Substitutions in a nanobody against a GIMAP7-like protein

The target was GTPase IMAP family member 7-like isoform X1 from Labeo rohita.

Target sequence: MSKEQPPQMRIVLLGSSVSENSLVGNFILGRAAFDSEAPPDVVERVTGRLKDRHVMIINSPQLLQTNISDHQITQTVRECVHLSDPGPHVIVLLLKH

Starting nanobody, numbered sequentially along its chain: QVQLVESGGGLVQAGGSLRLSCAASGFTSSDLRIWWYRQAPGKEREWVAAIYSDLGRTWYADSVKGRFTISRDNAKNTVYLQMNSLKPEDTAVYYCNVKSYDEGGTLKSYWGQGTQVTVSA

Predicted starting complex, target first:
């Protein structure tokens, strides 16, 4: 069942660089909400506002790394799905050049 | 006034165990993100373990997986690092780092003074 006031937009940021993912998340939220020096396997969930919309951002800077194992992928995807319950509205892929 | 006090360091033989504590006080938010870092002489500081207050999620560096366990006592705002099967390579000053949001929603980072862990062969 959906909740009466879920975040209006749930965004998952997938990438390969903690610093680049953090810059994007911080840009969306307009504040330094993500730690650019956090360990890459940490998945962060932060809520805030984007142009007066209530948003939730789930940041996974490890998922698109070329050396990530299948087990890490599965675990990270499960965590992102759980954190974004009832599911993300938008998935952003932060690709290397 | 924010304060972080690490304790529990000391000298131990290889294969032994130590339990570190990080007591956090003065934070206005209960949503704390707590990391353990360590720094050996002449080396860069490295991340060891993290505990995120929502859902109690934890992460570990590969070098300590299976040997170290991070846990939190929310009632006391205290985080523990149980270190088992210690190796001489674990010798370092261990730092507690707490991340907390200010009233504007900006993530702020606070460091303790560190506690020395020395593992003898």
């Amino acid at each position: 069942m959906s909740k009466e006031q879920p975040p209006q937009m749930r965004i998952v940021l997938l990438g390969s660089s903690v610093s680049e993912n953090s810059l994007v998340g911080n840009f969306i939220l307009g504040r330094a909400a993500f730690d650019s020096e956090a360990p890459p396997d940490v998945v962060e969930r932060v809520t805030g506002r984007l142009k007066d919309r209530h948003v939730m951002i789930i940041n996974s800077p490890q998922l698109l790394q070329t050396n990530i194992s299948d087990h890490q992928i599965t675990q990270t995807v499960r965590e992102c799905v759980h954190l974004s319950d009832p599911g993300p509205h938008v998935i952003v892929l932060l690709l290397k050049h | 006034q924010v304060q972080l006090v690490e304790s529990g360091g000391g000298l131990v033989q290889a294969g032994g165990s130590l339990r570190l504590s990080c007591a956090a006080s003065g934070f206005t938010s209960s949503d704390l993100r707590i990391w353990w870092y360590r720094q050996a002489p002449g080396k860069e500081r490295e991340w060891v373990a993290a505990i995120y207050s929502d859902l109690g999620r934890t992460w570990y560096a590969d070098s300590v997986k299976g040997r170290f366990t991070i846990s939190r006592d929310n009632a006391k705002n205290t985080v523990y690092l149980q270190m088992n099967s210690l190796k001489p390579e674990d010798t370092a000053v261990y730092y507690c780092n707490v991340k907390s949001y200010d009233e504007g929603g900006t993530l702020k980072s606070y460091w303790g003074q560190g506690t020395q862990v020395t593992v003898s062969a």

All structures and outcomes described here are computed predictions that have not been verified by measurement.

The first mutant combined p.Leu55Phe, p.Lys99Phe and p.Gly104Thr. In the binder's CDR3, Lys99 had formed a salt bridge with target Asp35 and Gly104 had grazed target Arg31, while Leu55 in CDR2 had grazed target His82 and Leu83. When these substitutions were made, predicted binding fell steeply, and the starting design was kept. No reliable pose emerged. Taking a positive partner from Asp35 was a plausible cause, although that change was not isolated.

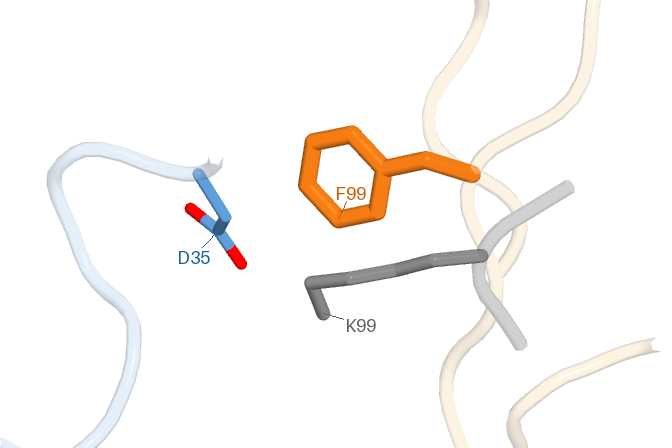
The p.Lys99Phe substitution laid onto the earlier pose beside target Asp35, with the old side chain gray, the new one orange and the target blue. Dashes in these pictures mark polar contacts in a single prediction; the text goes by what most predictions agree on, which may be fewer bonds.

The next mutant carried p.Arg57Phe, p.Gly104Met and p.Thr106Pro. Binder Arg57 in CDR2 had paired with target Glu79, hydrogen-bonded to the Val43 backbone and rested against Leu83. Binder Gly104 had grazed target Arg31, and binder Thr106 had lain against target Ala32. This mutant was expected to bind about as well as the start and was not kept. Phe57 lay against target Glu79, His82 and Leu83, and binder Trp59 gained a hydrogen bond to Glu79, perhaps offsetting the lost contacts.

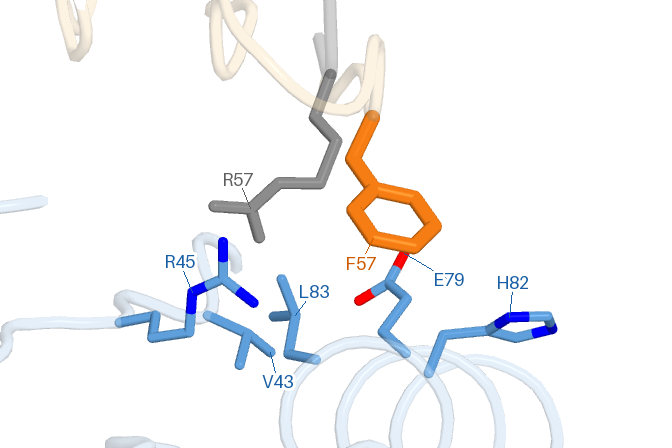
The p.Arg57Phe substitution with target Val43, Arg45, Glu79, His82 and Leu83.

Another mutant joined p.Leu55Gly, p.Ser100Val and p.Leu107Ile. Binder Leu107 in CDR3 had shared a backbone hydrogen bond with target Ala32 and covered target Ala33 and Asp35. Binder Leu55 had made only glancing contact, and Ser100 nothing steady. Predicted binding deteriorated greatly, so the starting design stayed. The complex could not be placed confidently. Possibly the beta-branched valine and isoleucine disturbed the CDR3 backbone, but no single substitution could be blamed.

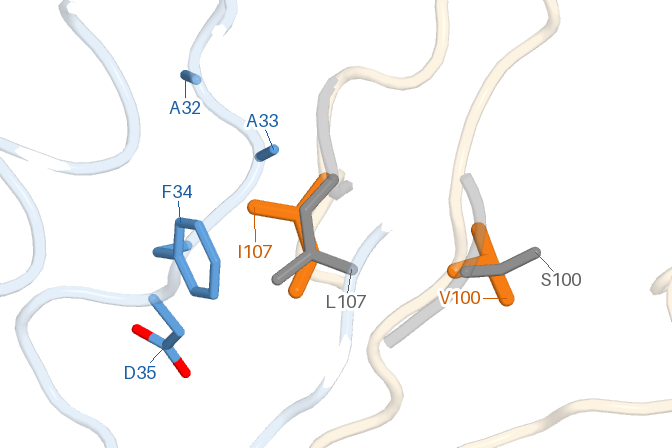
The p.Leu107Ile and p.Ser100Val substitutions with target Ala32, Ala33, Phe34 and Asp35.

The binder was then altered by p.Trp35Tyr in CDR1, where tryptophan had rested on target Pro39. Its predicted grip tightened, making this the best design so far. The pose shifted, with Tyr35 hydrogen-bonding to target Asp35 and binder Tyr37 to target Glu37, while binder Arg57 lost its bonds to target Val43 and Glu79. A smaller ring bearing a hydroxyl may have suited this acidic, proline-containing loop.

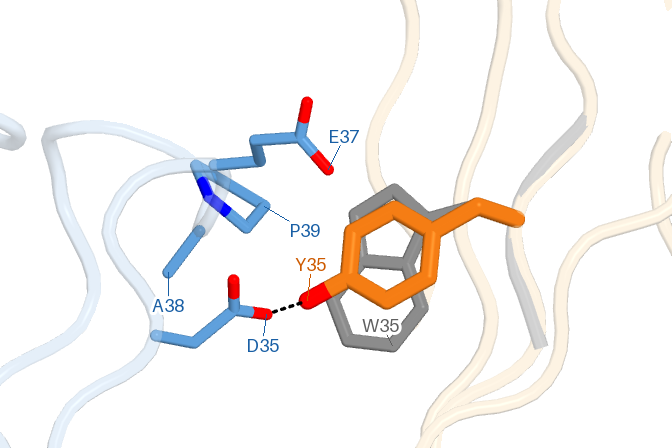
The p.Trp35Tyr substitution, with the old binder laid onto the new pose, beside target Asp35, Glu37, Ala38 and Pro39.

Onto that design came p.Tyr52Phe, p.Leu55Met and p.Tyr101His. Binder Tyr52 in CDR2 had touched target Pro39 and Val42, binder Leu55 had lacked a steady partner, and binder Tyr101 in CDR3 had leaned on target Ala33 and bonded to its backbone. The substitutions left the modelled hold tighter, and all were carried forward. Phe52 retained Val42, Met55 reached target His82, and His101 preserved the Ala33 contacts. The pose shifted again, returning binder Tyr35 and Trp47 to Pro39 and breaking the recent tyrosine hydrogen bonds. Better nonpolar packing may have helped, though the credit could not be divided.

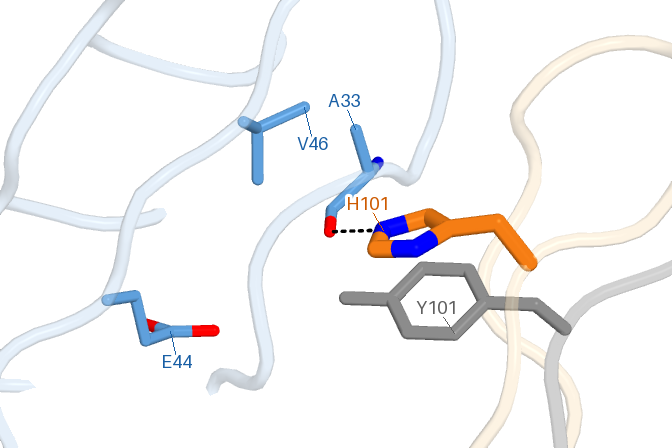
The p.Tyr101His substitution with target Ala33, Glu44 and Val46.

Next came p.Arg33Ser, p.Asp54Tyr and p.Gly105Ala. Binder Arg33 in CDR1 and Asp54 in CDR2 had formed salt bridges with target Glu44 and Arg45 respectively, while binder Gly105 had skimmed target Arg31 to Ala33. This combination was predicted to worsen binding severely and was discarded. No credible pose remained, probably because both neighboring target charges lost their partners.

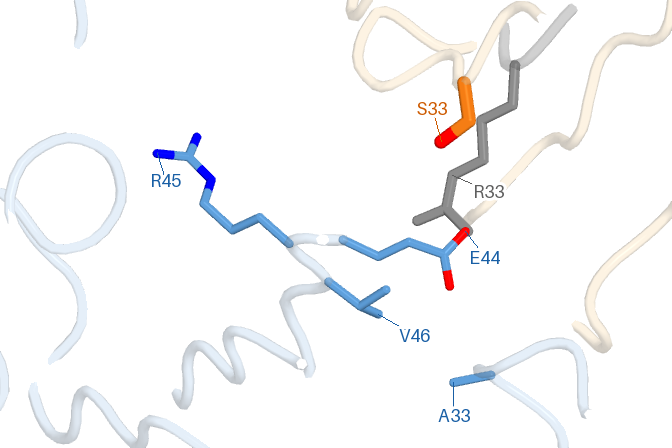
The p.Arg33Ser substitution with target Ala33, Glu44, Arg45 and Val46.

On its own, p.Asp54Leu replaced the binder's salt-bridge partner for target Arg45. When it was made, predicted binding went down, so aspartate stayed. Leu54 found no lasting contact, and the pose shifted, taking binder Tyr35 and Trp47 off target Pro39. Since leucine is similar in shape but uncharged, the charge pair seemed to matter.

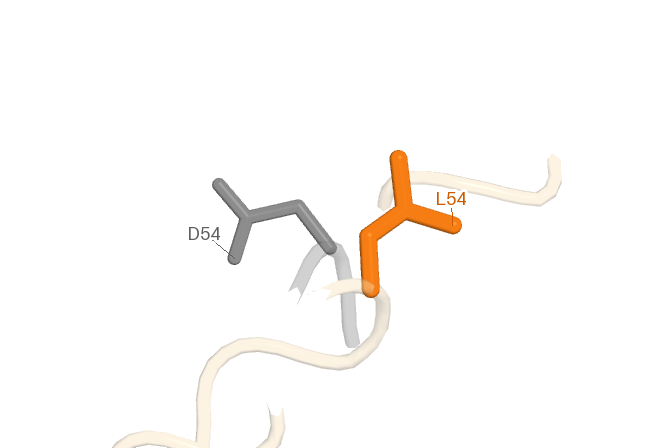
The p.Asp54Leu substitution, with the old binder laid onto the new pose.

The p.His101Phe mutant changed a binder ring that had touched target Ala33 and hydrogen-bonded to its backbone. It was expected to bind more tightly than the best design so far, and took its place. Phe101 gave up the hydrogen bond but lay against target Ala33 and Val46, and binder Phe52 gained contact with target Glu44. This small nonpolar patch apparently favored a hydrophobic ring over a polar one.

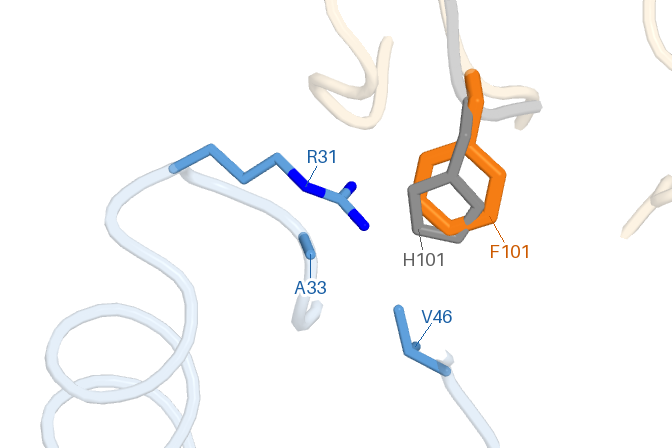
The p.His101Phe substitution with target Arg31, Ala33 and Val46.

With p.Gly105Pro, at a CDR3 residue whose backbone had hydrogen-bonded to target Arg31, predicted binding held steady, and glycine was retained. Proline kept that bond, suggesting that the loop tolerated stiffening. Binder Phe101 lost touch with target Val46, so that contact alone may not have explained the preceding gain.

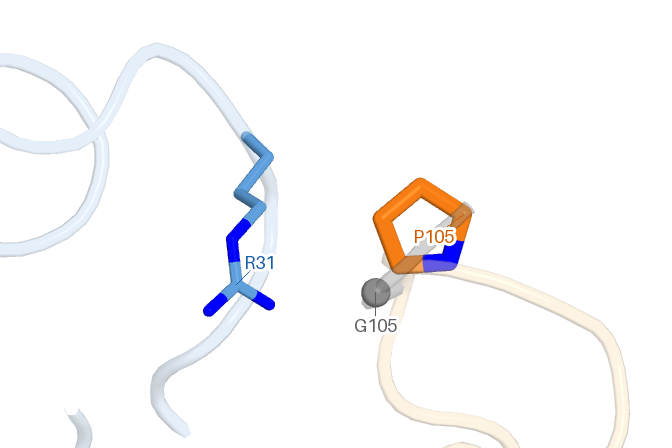
The p.Gly105Pro substitution with target Arg31.

The binder was next altered by p.Gly104Ala, where glycine had only brushed target Arg31. Its modelled grip stayed much as it was, and the substitution was not adopted. Alanine made the same faint contact, its methyl group apparently adding little.

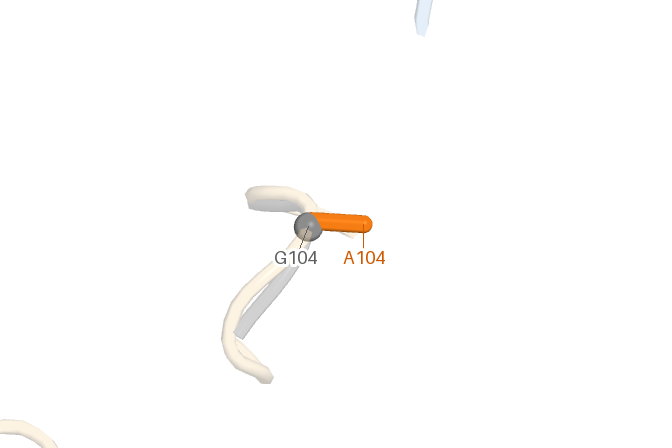
The p.Gly104Ala substitution in close-up.

The substitution p.Gly105Glu, at the binder's backbone link to target Arg31, left the predicted hold about as it was and was not kept. Glu105 preserved the link, lay along Arg31 and formed a salt bridge with it. These added contacts did not explain the flat result, although a salt bridge can cost as much in lost hydration as it returns.

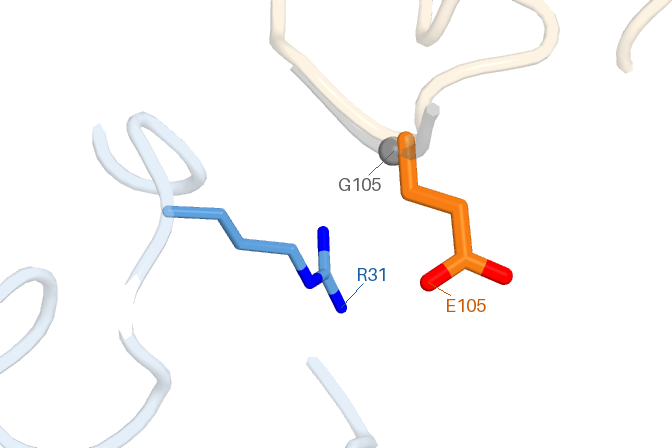
The p.Gly105Glu substitution with target Arg31.

Another case was p.Arg33Glu, at the binder residue that had paired with target Glu44 and hydrogen-bonded to the backbone of target Arg45. It was predicted to worsen binding greatly and was rejected. No dependable pose was found. The reversal probably turned attraction to Glu44 into repulsion, and the earlier mutant containing serine here was also consistent with a need for the positive charge.

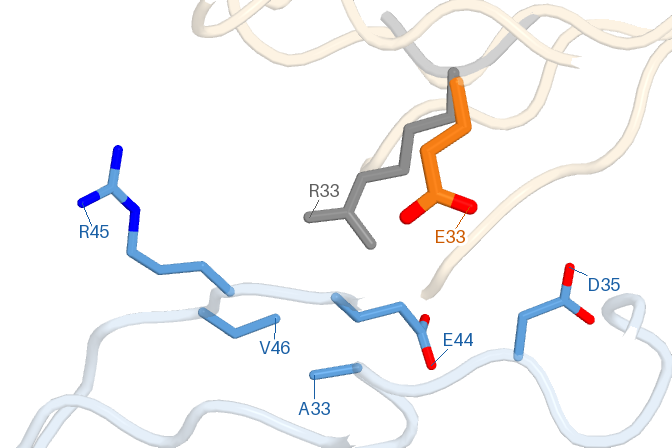
The p.Arg33Glu substitution laid onto the earlier pose, with target Ala33, Asp35, Glu44, Arg45 and Val46.

A further mutant combined p.Phe52Leu, p.Trp59Lys and p.Thr106Arg. Binder Phe52 had touched target Val42 and Glu44, binder Trp59 in CDR2 had covered target Asp41 to Val43 and bonded to the Asp41 backbone, and binder Thr106 had grazed target Ala32. With these made, predicted binding dropped, and none was kept. Leu52 and Lys59 both touched Val42, and Lys59 paired with target Glu79. That new salt bridge seemingly could not replace the broad contact of the aromatic rings, though the effects were not separated.

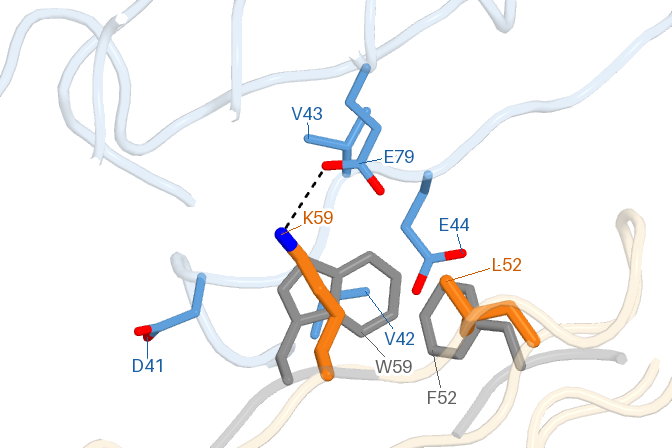
The p.Trp59Lys and p.Phe52Leu substitutions with target Asp41, Val42, Val43, Glu44 and Glu79.

The p.Gly104Arg mutant changed the binder glycine that had skimmed target Arg31. It was expected to bind about as well as the best design so far, which stayed in place. Arg104 also made only slight contact, so it could presumably keep its charge clear of Arg31.

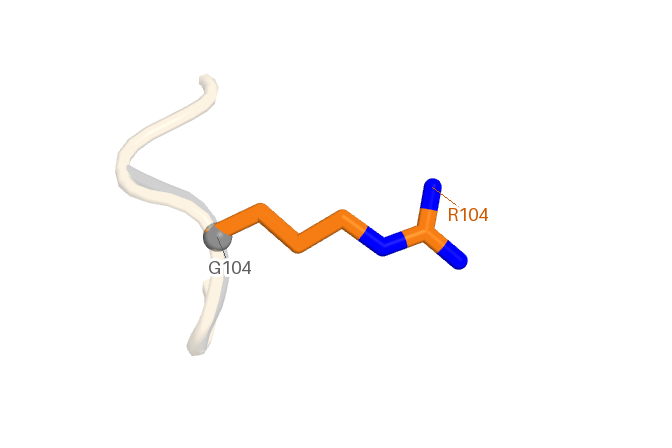
The p.Gly104Arg substitution in close-up.

With p.Tyr35Ser, which removed the binder ring resting on target Pro39, predicted binding deteriorated, and tyrosine was retained. Ser35 had no steady partner and was probably too short to reach. Tyrosine had thus outdone both a larger ring and a small hydroxyl side chain, suggesting that size mattered here.

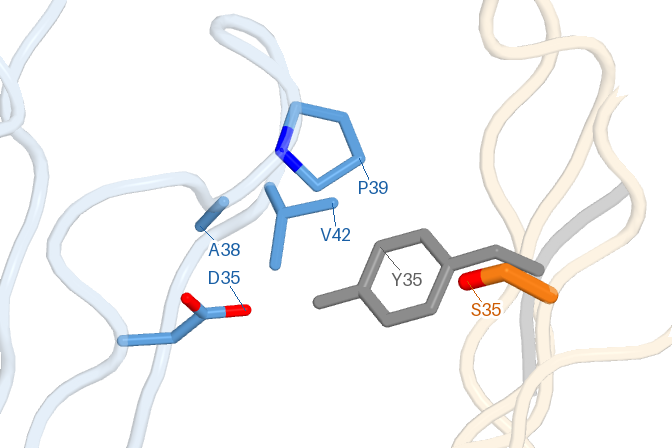
The p.Tyr35Ser substitution with target Asp35, Ala38, Pro39 and Val42.

The binder was altered by p.Asp31Tyr in CDR1, where aspartate had lightly touched target Arg45. Its predicted grip loosened, and the mutant was dropped. Tyr31 made no stable contact. Binder Met55 gained contacts, but binder Asp54 lost its salt bridge to Arg45 and binder Arg57 let go of target Val43 and Leu83, so the harm may have been indirect.

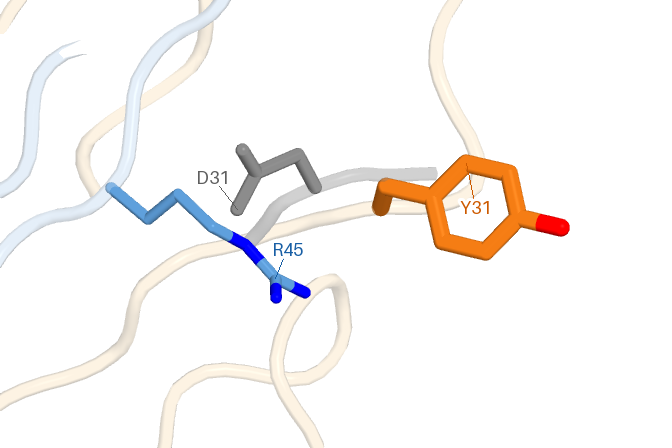
The p.Asp31Tyr substitution with target Arg45.

The substitution p.Gly105Asp, where the binder backbone had bonded to target Arg31, left the computed hold essentially unchanged and was not adopted. Asp105 kept the bond and rested against Arg31. As with proline and glutamate, the side chain seemed to matter little.

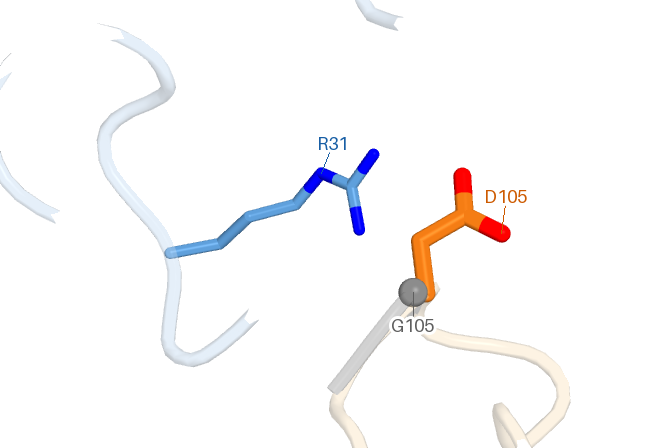
The p.Gly105Asp substitution with target Arg31.

Then came p.Thr106Ser in CDR3, where threonine had just reached target Ala32. It was predicted to leave binding about the same, and threonine stayed. Ser106 settled against Ala32, a gain apparently too small to count.

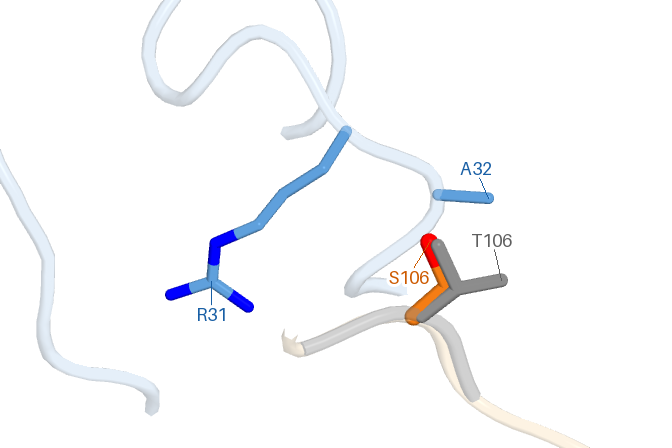
The p.Thr106Ser substitution with target Arg31 and Ala32.

The best design overall carried p.Trp35Tyr, p.Tyr52Phe, p.Leu55Met and p.Tyr101Phe, the last by way of histidine. It was predicted to bind far better than the start, with a confidently modelled interface.

Final sequence: QVQLVESGGGLVQAGGSLRLSCAASGFTSSDLRIYWYRQAPGKEREWVAAIFSDMGRTWYADSVKGRFTISRDNAKNTVYLQMNSLKPEDTAVYYCNVKSFDEGGTLKSYWGQGTQVTVSA

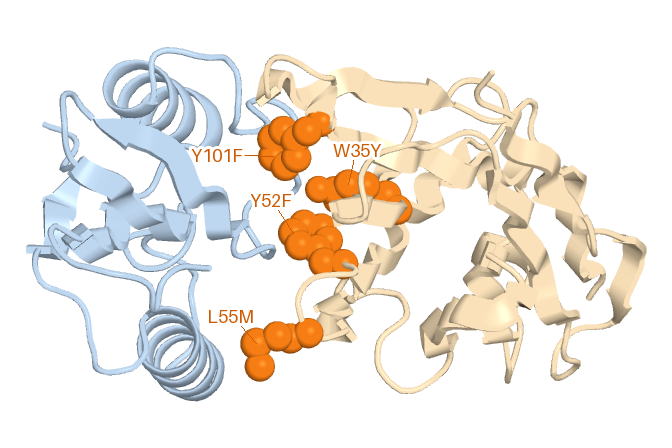
The whole final complex, with the target pale blue, the binder pale orange and the side chains that differ from the start as orange spheres.

Taken together, the predictions favored a binder with matched charges: Arg33 for target Glu44, Asp54 for target Arg45 and, less certainly, Lys99 for target Asp35. Around these they favored aromatic packing, with binder Tyr35 and framework Trp47 on target Pro39, binder Phe52 and Trp59 around target Val42, and binder Phe101 on target Ala33 and Val46. Of these ring positions, only 35 and 101 were tested singly. Binder Met55 and Arg57 met the target helix at Glu79, His82 and Leu83, although Arg57 appeared replaceable, and the backbones of binder Gly105 and Leu107 held target Arg31 and Ala32.

The predictions argued against removing or reversing the charges at binder positions 33 and 54, shrinking the rings, or placing tyrosine at position 31. Single substitutions at binder positions 104 to 106 were tolerated but brought no predicted gain, even when they added a salt bridge.